# Designing a minibinder for a bacterial single-stranded DNA-binding protein

Target, bacterial single-stranded DNA-binding protein: MINNVVIIGRIANDPELKETTTGKMVTNVTLAVSRSFKNIKGEYETDFVTCTLWSGIAKSTVEHCEKGHLVGVKGRLQTRNYEDKEGKRIYVTEVIAERVTFLNASRNEISYQNELDNEIDDHLTVADK

Starting binder: DLVDEILHRRLMRMLRRAVRGFSPLTQRRIVRFVRENVSPAEVRGTVVTVIDPNRRASVLRAQ

Backbone model:
């Protein structure tokens, strides 16, 4: 059974670390994600996707990320529900982050691999060079 | 499954084209990240979304 979400986007707001009443650390990170297609006006629209980060991932993200950073998030969809003050059952679907990777790169880390396309094979895994 | 491998390879080619606006190192990091987190067995059940760097300024203005 597959429940996999992979998002690459820019952090829309500085993350803030919070602690639940049970002592677990949590942060919500909103990613700005541009659509891959233009609308009728020839413009690309942006989606804002909020991810929930727990515990060590939350701490690491707050310590190392800020608004504008390009990150990769690997996670899953999760549902929860609760009753509001009027007794109505509210259902929420959220992205639970399982991995956050910094994708910004410095110029000094450039490794030129201009022949990667020539190394493509349908069933081979190729080490980075 | 052969279909999954073909779809995964198509995903990776589409991804490489979508990220051409980033620096070469960032392109490689994005491609590596997606390859590591989307296996061929997962490709049909996985949502992949990538920001285009040329549209980065548009995202900032929308806020």
């Amino acid at each position: 059974m597959i429940n996999n979400v992979v998002i690459i986007g820019r952090i829309a707001n500085d993350p803030e670390l919070k602690e639940t009443t049970t002592g677990k650390m949590v942060t919500n990170v909103t990613l700005a994600v541009s659509r891959s297609f233009k609308n009728i006006k020839g413009e690309y629209e942006t989606d804002f996707v909020t991810c929930t980060l727990w515990s060590g991932i939350a701490k690491s993200t707050v310590e190392h990320c800020e608004k504008g950073h390009l990150v990769g998030v690997k996670g899953r969809l999760q549902t929860r529900n609760y009753e509001d003050k009027e007794g109505k059952r509210i259902y929420v679907t959220e992205v639970i982050a399982e991995r956050v990777t910094f994708l910004n790169a410095s110029r000094n880390e450039i490794s030129y691999q201009n022949e990667l396309d020539n190394e493509i094979d349908d069933h081979l895994t190729v080490a980075d060079k | 499954d052969l279909v999954d491998e073909i779809l995964h390879r198509r995903l990776m080619r589409m991804l490489r084209r979508a990220v051409r606006g980033f620096s070469p190192l960032t392109q490689r990091r994005i491609v590596r990240f997606v390859r590591e987190n989307v296996s061929p067995a997962e490709v049909r059940g996985t949502v992949v979304t990538v920001i285009d760097p040329n549209r980065r300024a548009s995202v900032l203005r929308a806020q």

All structures and binding effects here are model predictions, and experiments might disagree.

## 1. Q63H

What does histidine do at the binder's C-terminus?

Prediction: Q63H is predicted to be harmless but no help. The parent (the best design so far, here the starting binder) has no reliable placement on the target, and His63 finds no lasting partner. The parent stays.

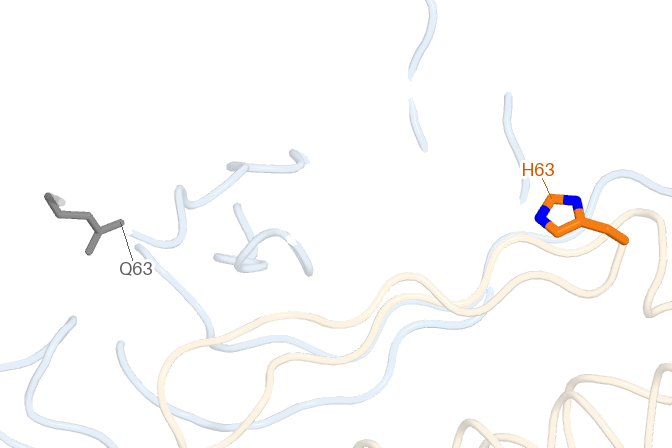
Q63H with the old binder overlaid on the new pose, old side chain gray and new orange; target residues, otherwise blue, are too distant to appear. Only one of the repeated predictions is pictured each time, with dashes for its possible hydrogen bonds; some don't hold up in repeat predictions, and the text doesn't count them.

## 2. G21L and R35K

What if loop residue Gly21 becomes leucine and Arg35, in helix 2, becomes lysine?

Prediction: The predicted effect is neutral. Neither parent nor variant docks convincingly, so both edits are dropped.

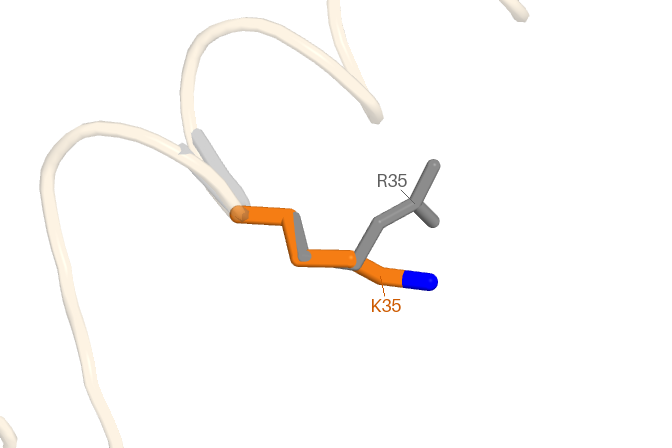
R35K, old binder overlaid on the new pose, with no target residue nearby.

## 3. A41E and Q63R

How do two new charges, in a loop and at the C-terminus, affect the binder?

Prediction: No change in binding is expected. The binder's placement remains uncertain, and neither edit is kept.

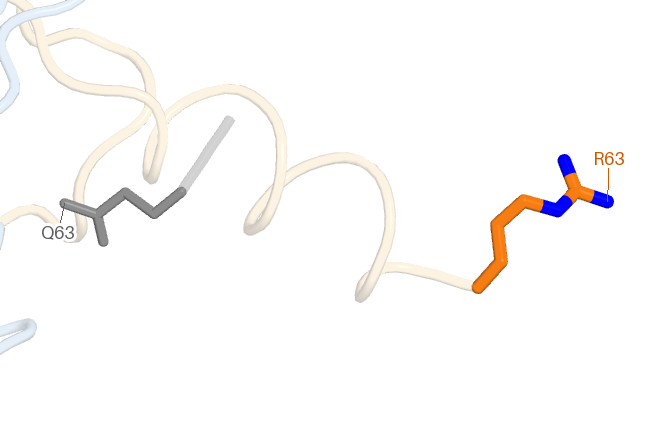
Q63R, old binder overlaid on the new pose, with no target residue nearby.

## 4. L25F

What comes of an aromatic ring at position 25 in helix 2?

Prediction: L25F is predicted to make little difference. There is still no dependable interface to interpret, and the parent stands.

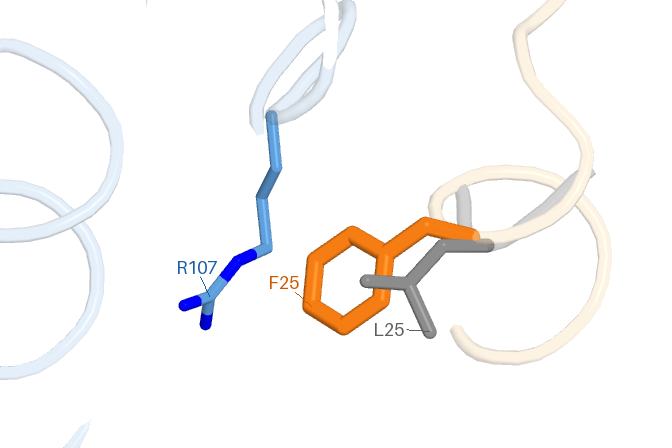
L25F near target Arg107, old binder overlaid on the new pose.

## 5. M14R

What happens when Met14 in helix 1 becomes arginine?

Prediction: M14R is predicted to be helpful and is carried forward. The binder can now be placed on the target, but Arg14 makes no persistent contact with it, so the contacts leave the gain unexplained.

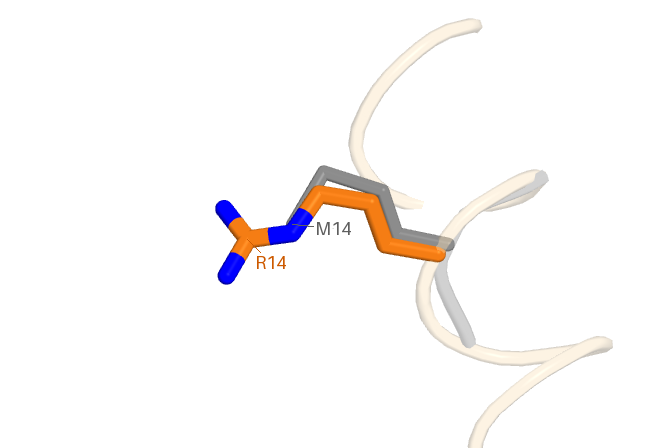
M14R, old binder overlaid on the new pose, with no target residue nearby.

## 6. A41M

How does methionine compare with alanine at loop position 41?

Prediction: Expected binding is about the same. Ala41 grazes target Ile2, whereas Met41 holds on to nothing as the binder repositions. Ala41 stays.

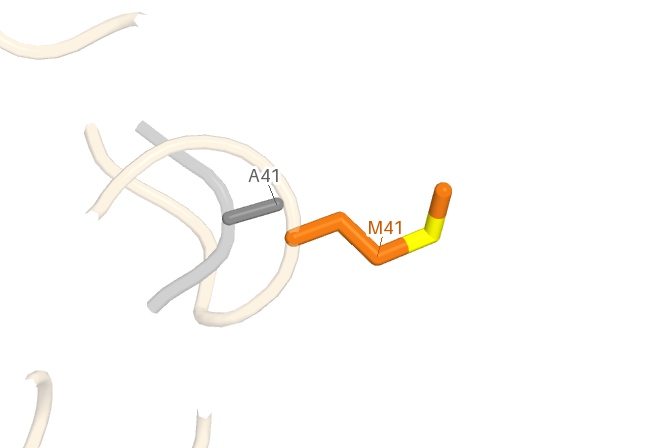
A41M, with no target residue in range.

## 7. T49I

What if Thr49 in strand 1 becomes isoleucine?

Prediction: T49I brings a large predicted gain and joins the parent. Thr49 only brushes target Val6. Ile49 rests against Ile7 and forms backbone hydrogen bonds with Val6 and Ile8, pairing the binder's strand with the target's. Isoleucine keeps threonine's strand-friendly branching without the hydroxyl, which probably suits this hydrophobic stretch.

As the binder resettles, its Gly45 gains a backbone bond to target Asn4, Ile51 meets Val33, and Arg29 meets Ile120. Binder Val38 and Arg55 leave target Val6 and Tyr44, respectively.

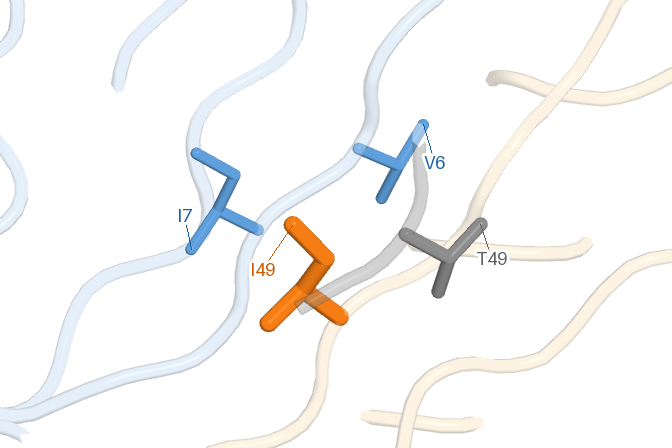
T49I beside target Val6 and Ile7.

## 8. G45S

What does serine do in place of Gly45, just before strand 1?

Prediction: G45S is predicted to be harmless, without benefit. Ser45 keeps the backbone bonds to target Asn3 and Asn4 and adds a hydrogen bond to Asn3, while binder Arg29 loses Ile120. Gly45 is retained.

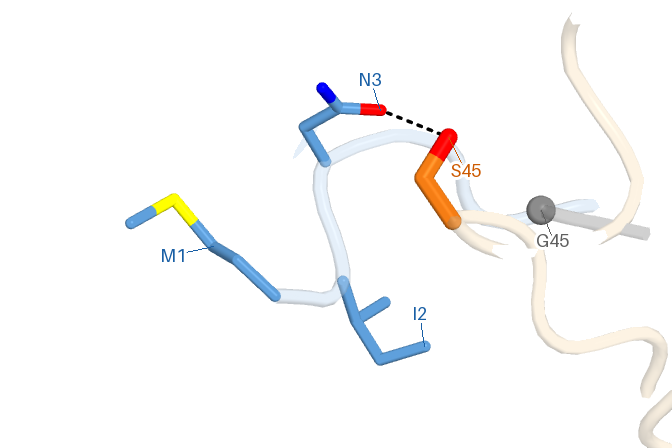
G45S with target Met1, Ile2 and Asn3.

## 9. T46E

How does glutamate fare at position 46 in strand 1?

Prediction: The variant is expected to be a far weaker binder and is discarded. Thr46 lies against target Asn4 and hydrogen-bonds to it; with Glu46, the binder no longer docks reliably. A long, charged side chain probably cannot reproduce that close polar fit.

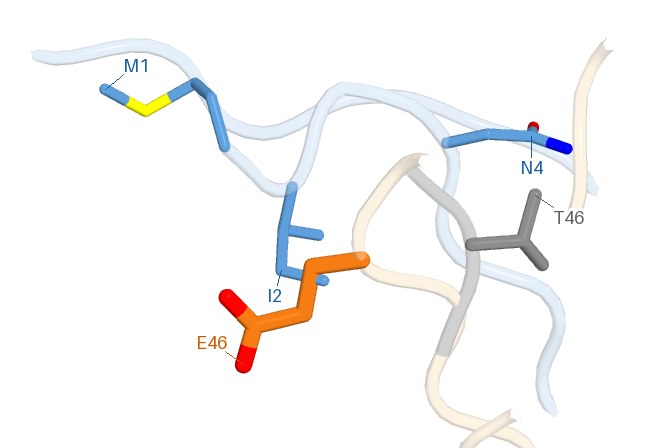
T46E, overlaid on the parent's pose, with target Met1, Ile2 and Asn4.

## 10. I49S

What follows when Ile49 in strand 1 becomes serine?

Prediction: I49S is a large predicted loss, so Ile49 stays. Ser49 preserves the backbone bonds to target Val6 and Ile8 but touches Val33 instead of Ile7. The binder moves: Val38 and Ile51 find target Val6 and Arg10, while Arg29 loses Leu103 and Ile120, and Gly45 its bond to Asn4. Since both threonine and serine trail isoleucine, hydrophobic contact with Ile7 seems to matter beyond backbone pairing.

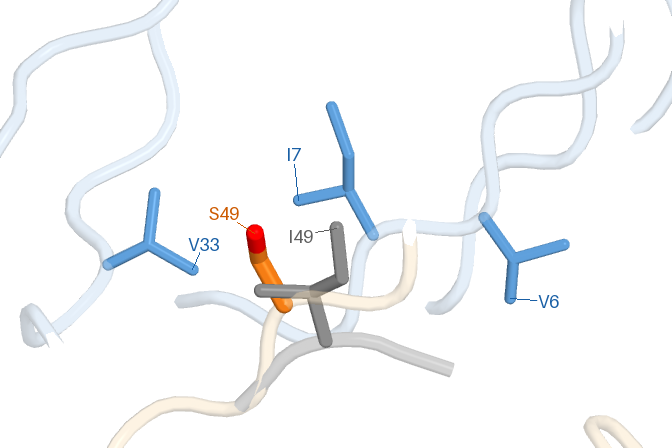
I49S with target Val6, Ile7 and Val33.

## 11. L25A

What if Leu25 in helix 2 is trimmed to alanine?

Prediction: L25A is predicted to be harmless, though it is not adopted. Leu25's contact with target Asn114 disappears, as does binder Arg29's with Ile120, suggesting that both are dispensable.

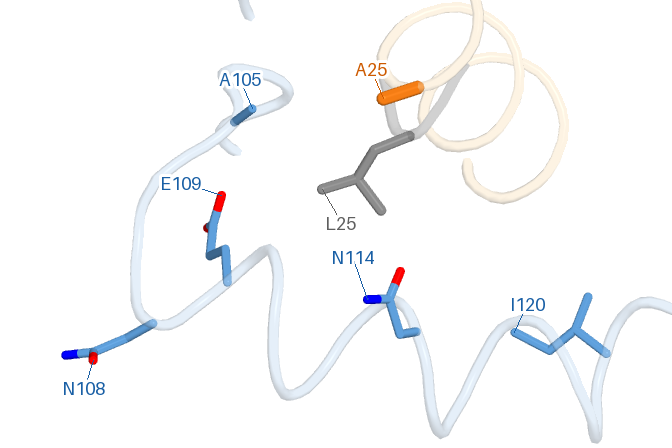
L25A near target Ala105, Asn108, Glu109, Asn114 and Ile120.

## 12. N54P

What does proline do at position 54, in the loop before strand 2?

Prediction: N54P is predicted to diminish binding sharply and is rejected. Asn54 only skims target Ser34, and Pro54 has no stable partner. In the altered pose, binder Val38 replaces Val48 against target Val6, Ile51 gains Ile8 and Ala32, and Arg29 loses Leu103 and Ile120. Proline restricts the backbone and lacks an amide hydrogen, so it may distort the approach to strand 2.

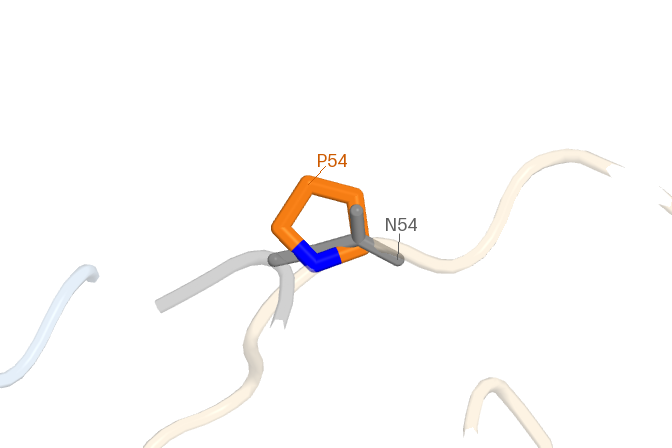
N54P, with no target residue in range.

## 13. L25F

How does phenylalanine at position 25 fare in the current parent?

Prediction: The predicted effect is again neutral. Phe25 gives up Leu25's contact with target Asn114, and binder Arg29 parts from Ile120. Side-chain size seems unimportant here, and Leu25 remains.

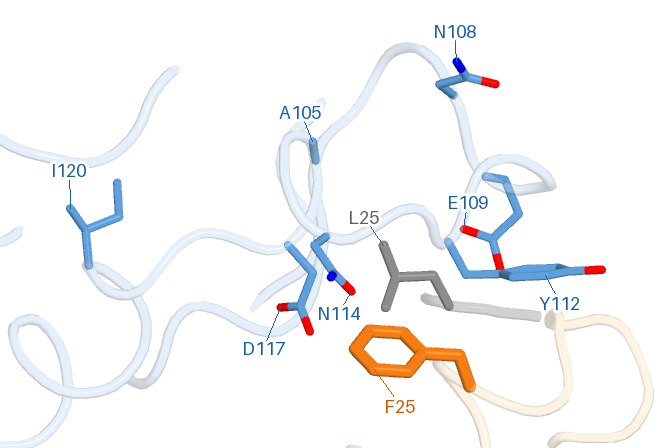
L25F near target residues including Tyr112, Asn114, Asp117 and Ile120.

## 14. E36I

What happens when Glu36 in helix 2 becomes isoleucine?

Prediction: E36I is predicted to be very harmful, so Glu36 stays. Glutamate forms a salt bridge with target Arg99, whereas isoleucine makes no lasting contact. Losing that charge pairing is the likely cause.

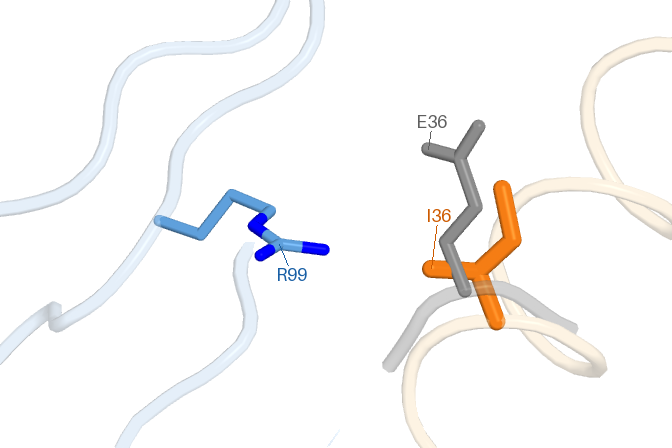
E36I with target Arg99.

## 15. R32H

What does histidine do in place of Arg32 in helix 2?

Prediction: Binding is expected to hold level, and the parent is unchanged. Salt bridges to target Asp117 and Glu119 vanish, along with binder Arg29's contact with Ile120, while binder Arg55 gains Val33. These bridges to the target's C-terminal region appear to matter less than the one to Arg99.

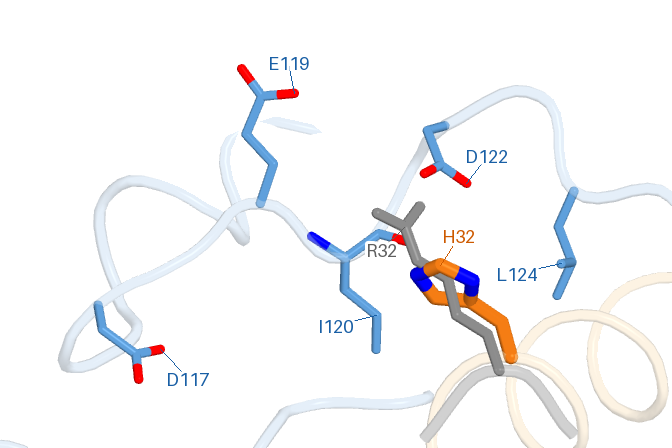
R32H near target Asp117, Glu119, Ile120, Asp122 and Leu124.

## 16. F33T and V47R

What if Phe33 in helix 2 becomes threonine and Val47 in strand 1 becomes arginine?

Prediction: The predicted effect is negative, and both edits are dropped. Phe33 covers target Val6, Ile8, Gly72, Val73, Thr101 and Leu103; Thr33 reaches only Thr101. Arg47 retains Ile2 and the backbone bonds to Asn4 and Val6 but loses Val5. The binder also slips, its Arg29 losing packing against Leu103 and Ile120, and its Asn37 a bond to Asn4. Reduced hydrophobic coverage is a plausible cause, but neither edit can be singled out.

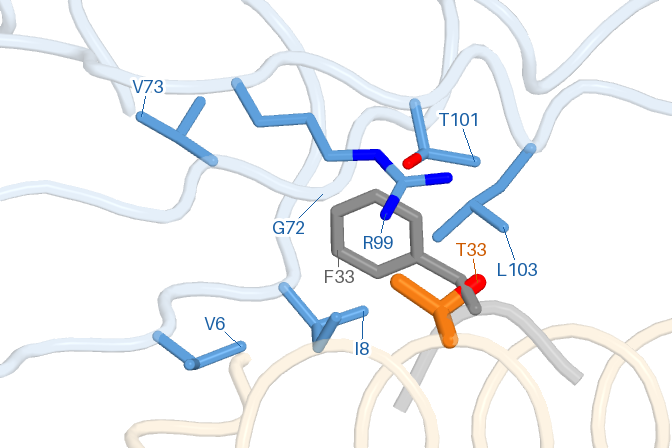
F33T with target Val6, Ile8, Gly72, Val73, Arg99, Thr101 and Leu103.

## 17. F33M and R55Y

How do methionine at position 33 in helix 2 and tyrosine at 55 in strand 2 fare together?

Prediction: The pair is predicted to boost binding, and both edits are kept. Met33 still covers target Val6, Gly72, Val73 and Thr101, though not Ile8 or Leu103. Tyr55, like Arg55, sits against Ala32 and forms backbone bonds with Ser34. Binder Arg29 loses Ile120, and Val50 loses Ile8. Flexible methionine may fit better, or tyrosine may steady the strand, but the contacts neither explain the gain nor assign it to one edit.

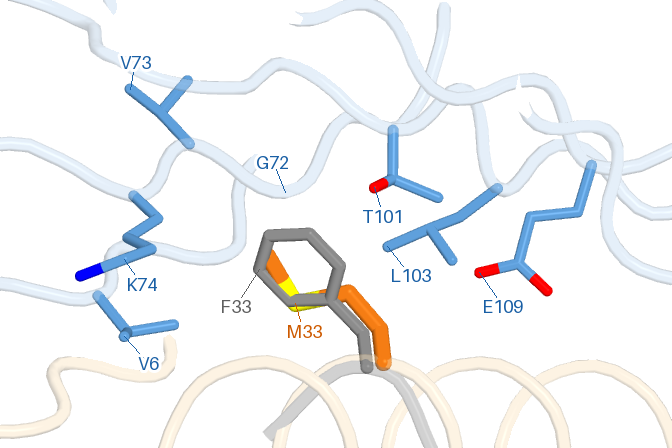
F33M with target residues including Val6, Gly72, Val73 and Thr101.

## 18. T26Y and V38L

What comes of enlarging both Thr26 in helix 2 and loop residue Val38?

Prediction: Neither gain nor loss is expected, and the edits are set aside. Thr26 just reaches target Leu70 and Leu103; Tyr26 leans on both, plus Asn104. Leu38 loses Val38's faint contacts with Asn4 and Val6. Binder Ile30 gains Leu70, while Asn37 hydrogen-bonds and Glu42 forms a salt bridge to target Lys74. More contacts need not improve a prediction.

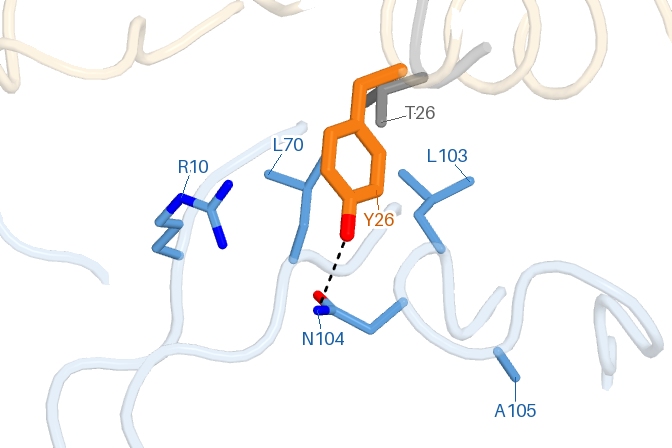
T26Y with target Arg10, Leu70, Leu103, Asn104 and Ala105.

## 19. E42D

What if loop residue Glu42 is shortened to aspartate?

Prediction: E42D is predicted to be harmless but is not kept. The charge is preserved, and only a glancing contact with target Asn4 is lost.

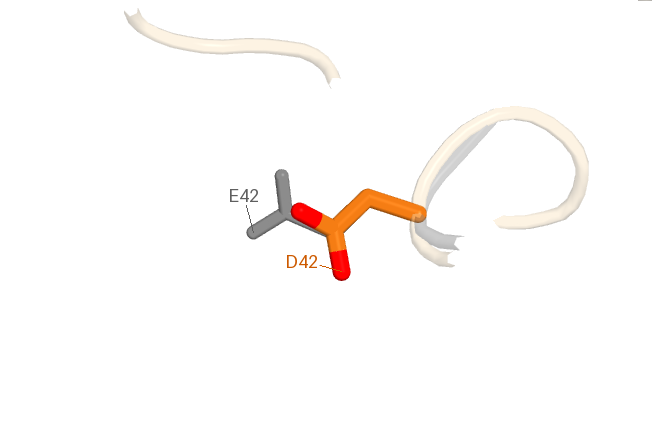
E42D, old binder overlaid on the new pose, with no target residue nearby.

## The resulting design

The best design carries M14R, T49I, F33M and R55Y. It has a confidently modelled interface and is expected to be a much stronger binder than the starting sequence.

Final binder: DLVDEILHRRLMRRLRRAVRGFSPLTQRRIVRMVRENVSPAEVRGTVVIVIDPNYRASVLRAQ

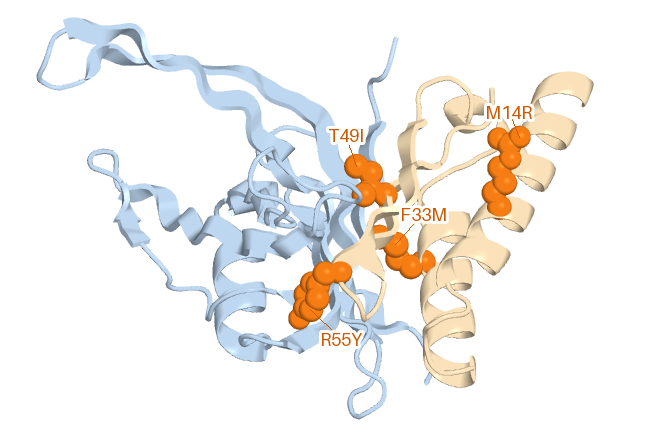
The final complex, target pale blue and binder pale orange, with side chains changed from the start as orange spheres.

## What does this target want from a binder?

The predictions favor backbone pairing between binder residues 45–51 and target Asn3–Ile8. Along this strand, they favor compact, polar Thr46 against target Asn4 and hydrophobic Ile49 against Ile7. Binder Val47 (against Ile2 and Val5), Val48 (Val6) and Ile51 (Gly9 and Leu31) add nonpolar coverage. Tyr55 makes a second backbone pairing, with target Ser34.

On helix 2, the predictions favor a sizeable hydrophobic residue at 33, over target Val6, Gly72, Val73 and Thr101, and an acidic residue at 36 for Arg99. Binder Phe22, Ile30 and Asn37 extend the interface to target Leu70, Ile8, and Lys74 and Arg99, respectively. Arg14 is favored for reasons that remain unclear.

The predictions disfavor glutamate at 46, small polar residues at 49, proline at 54, isoleucine at 36, and Thr33 combined with Arg47. Contacts with target Asn114, Asp117, Glu119 and Ile120 appear optional.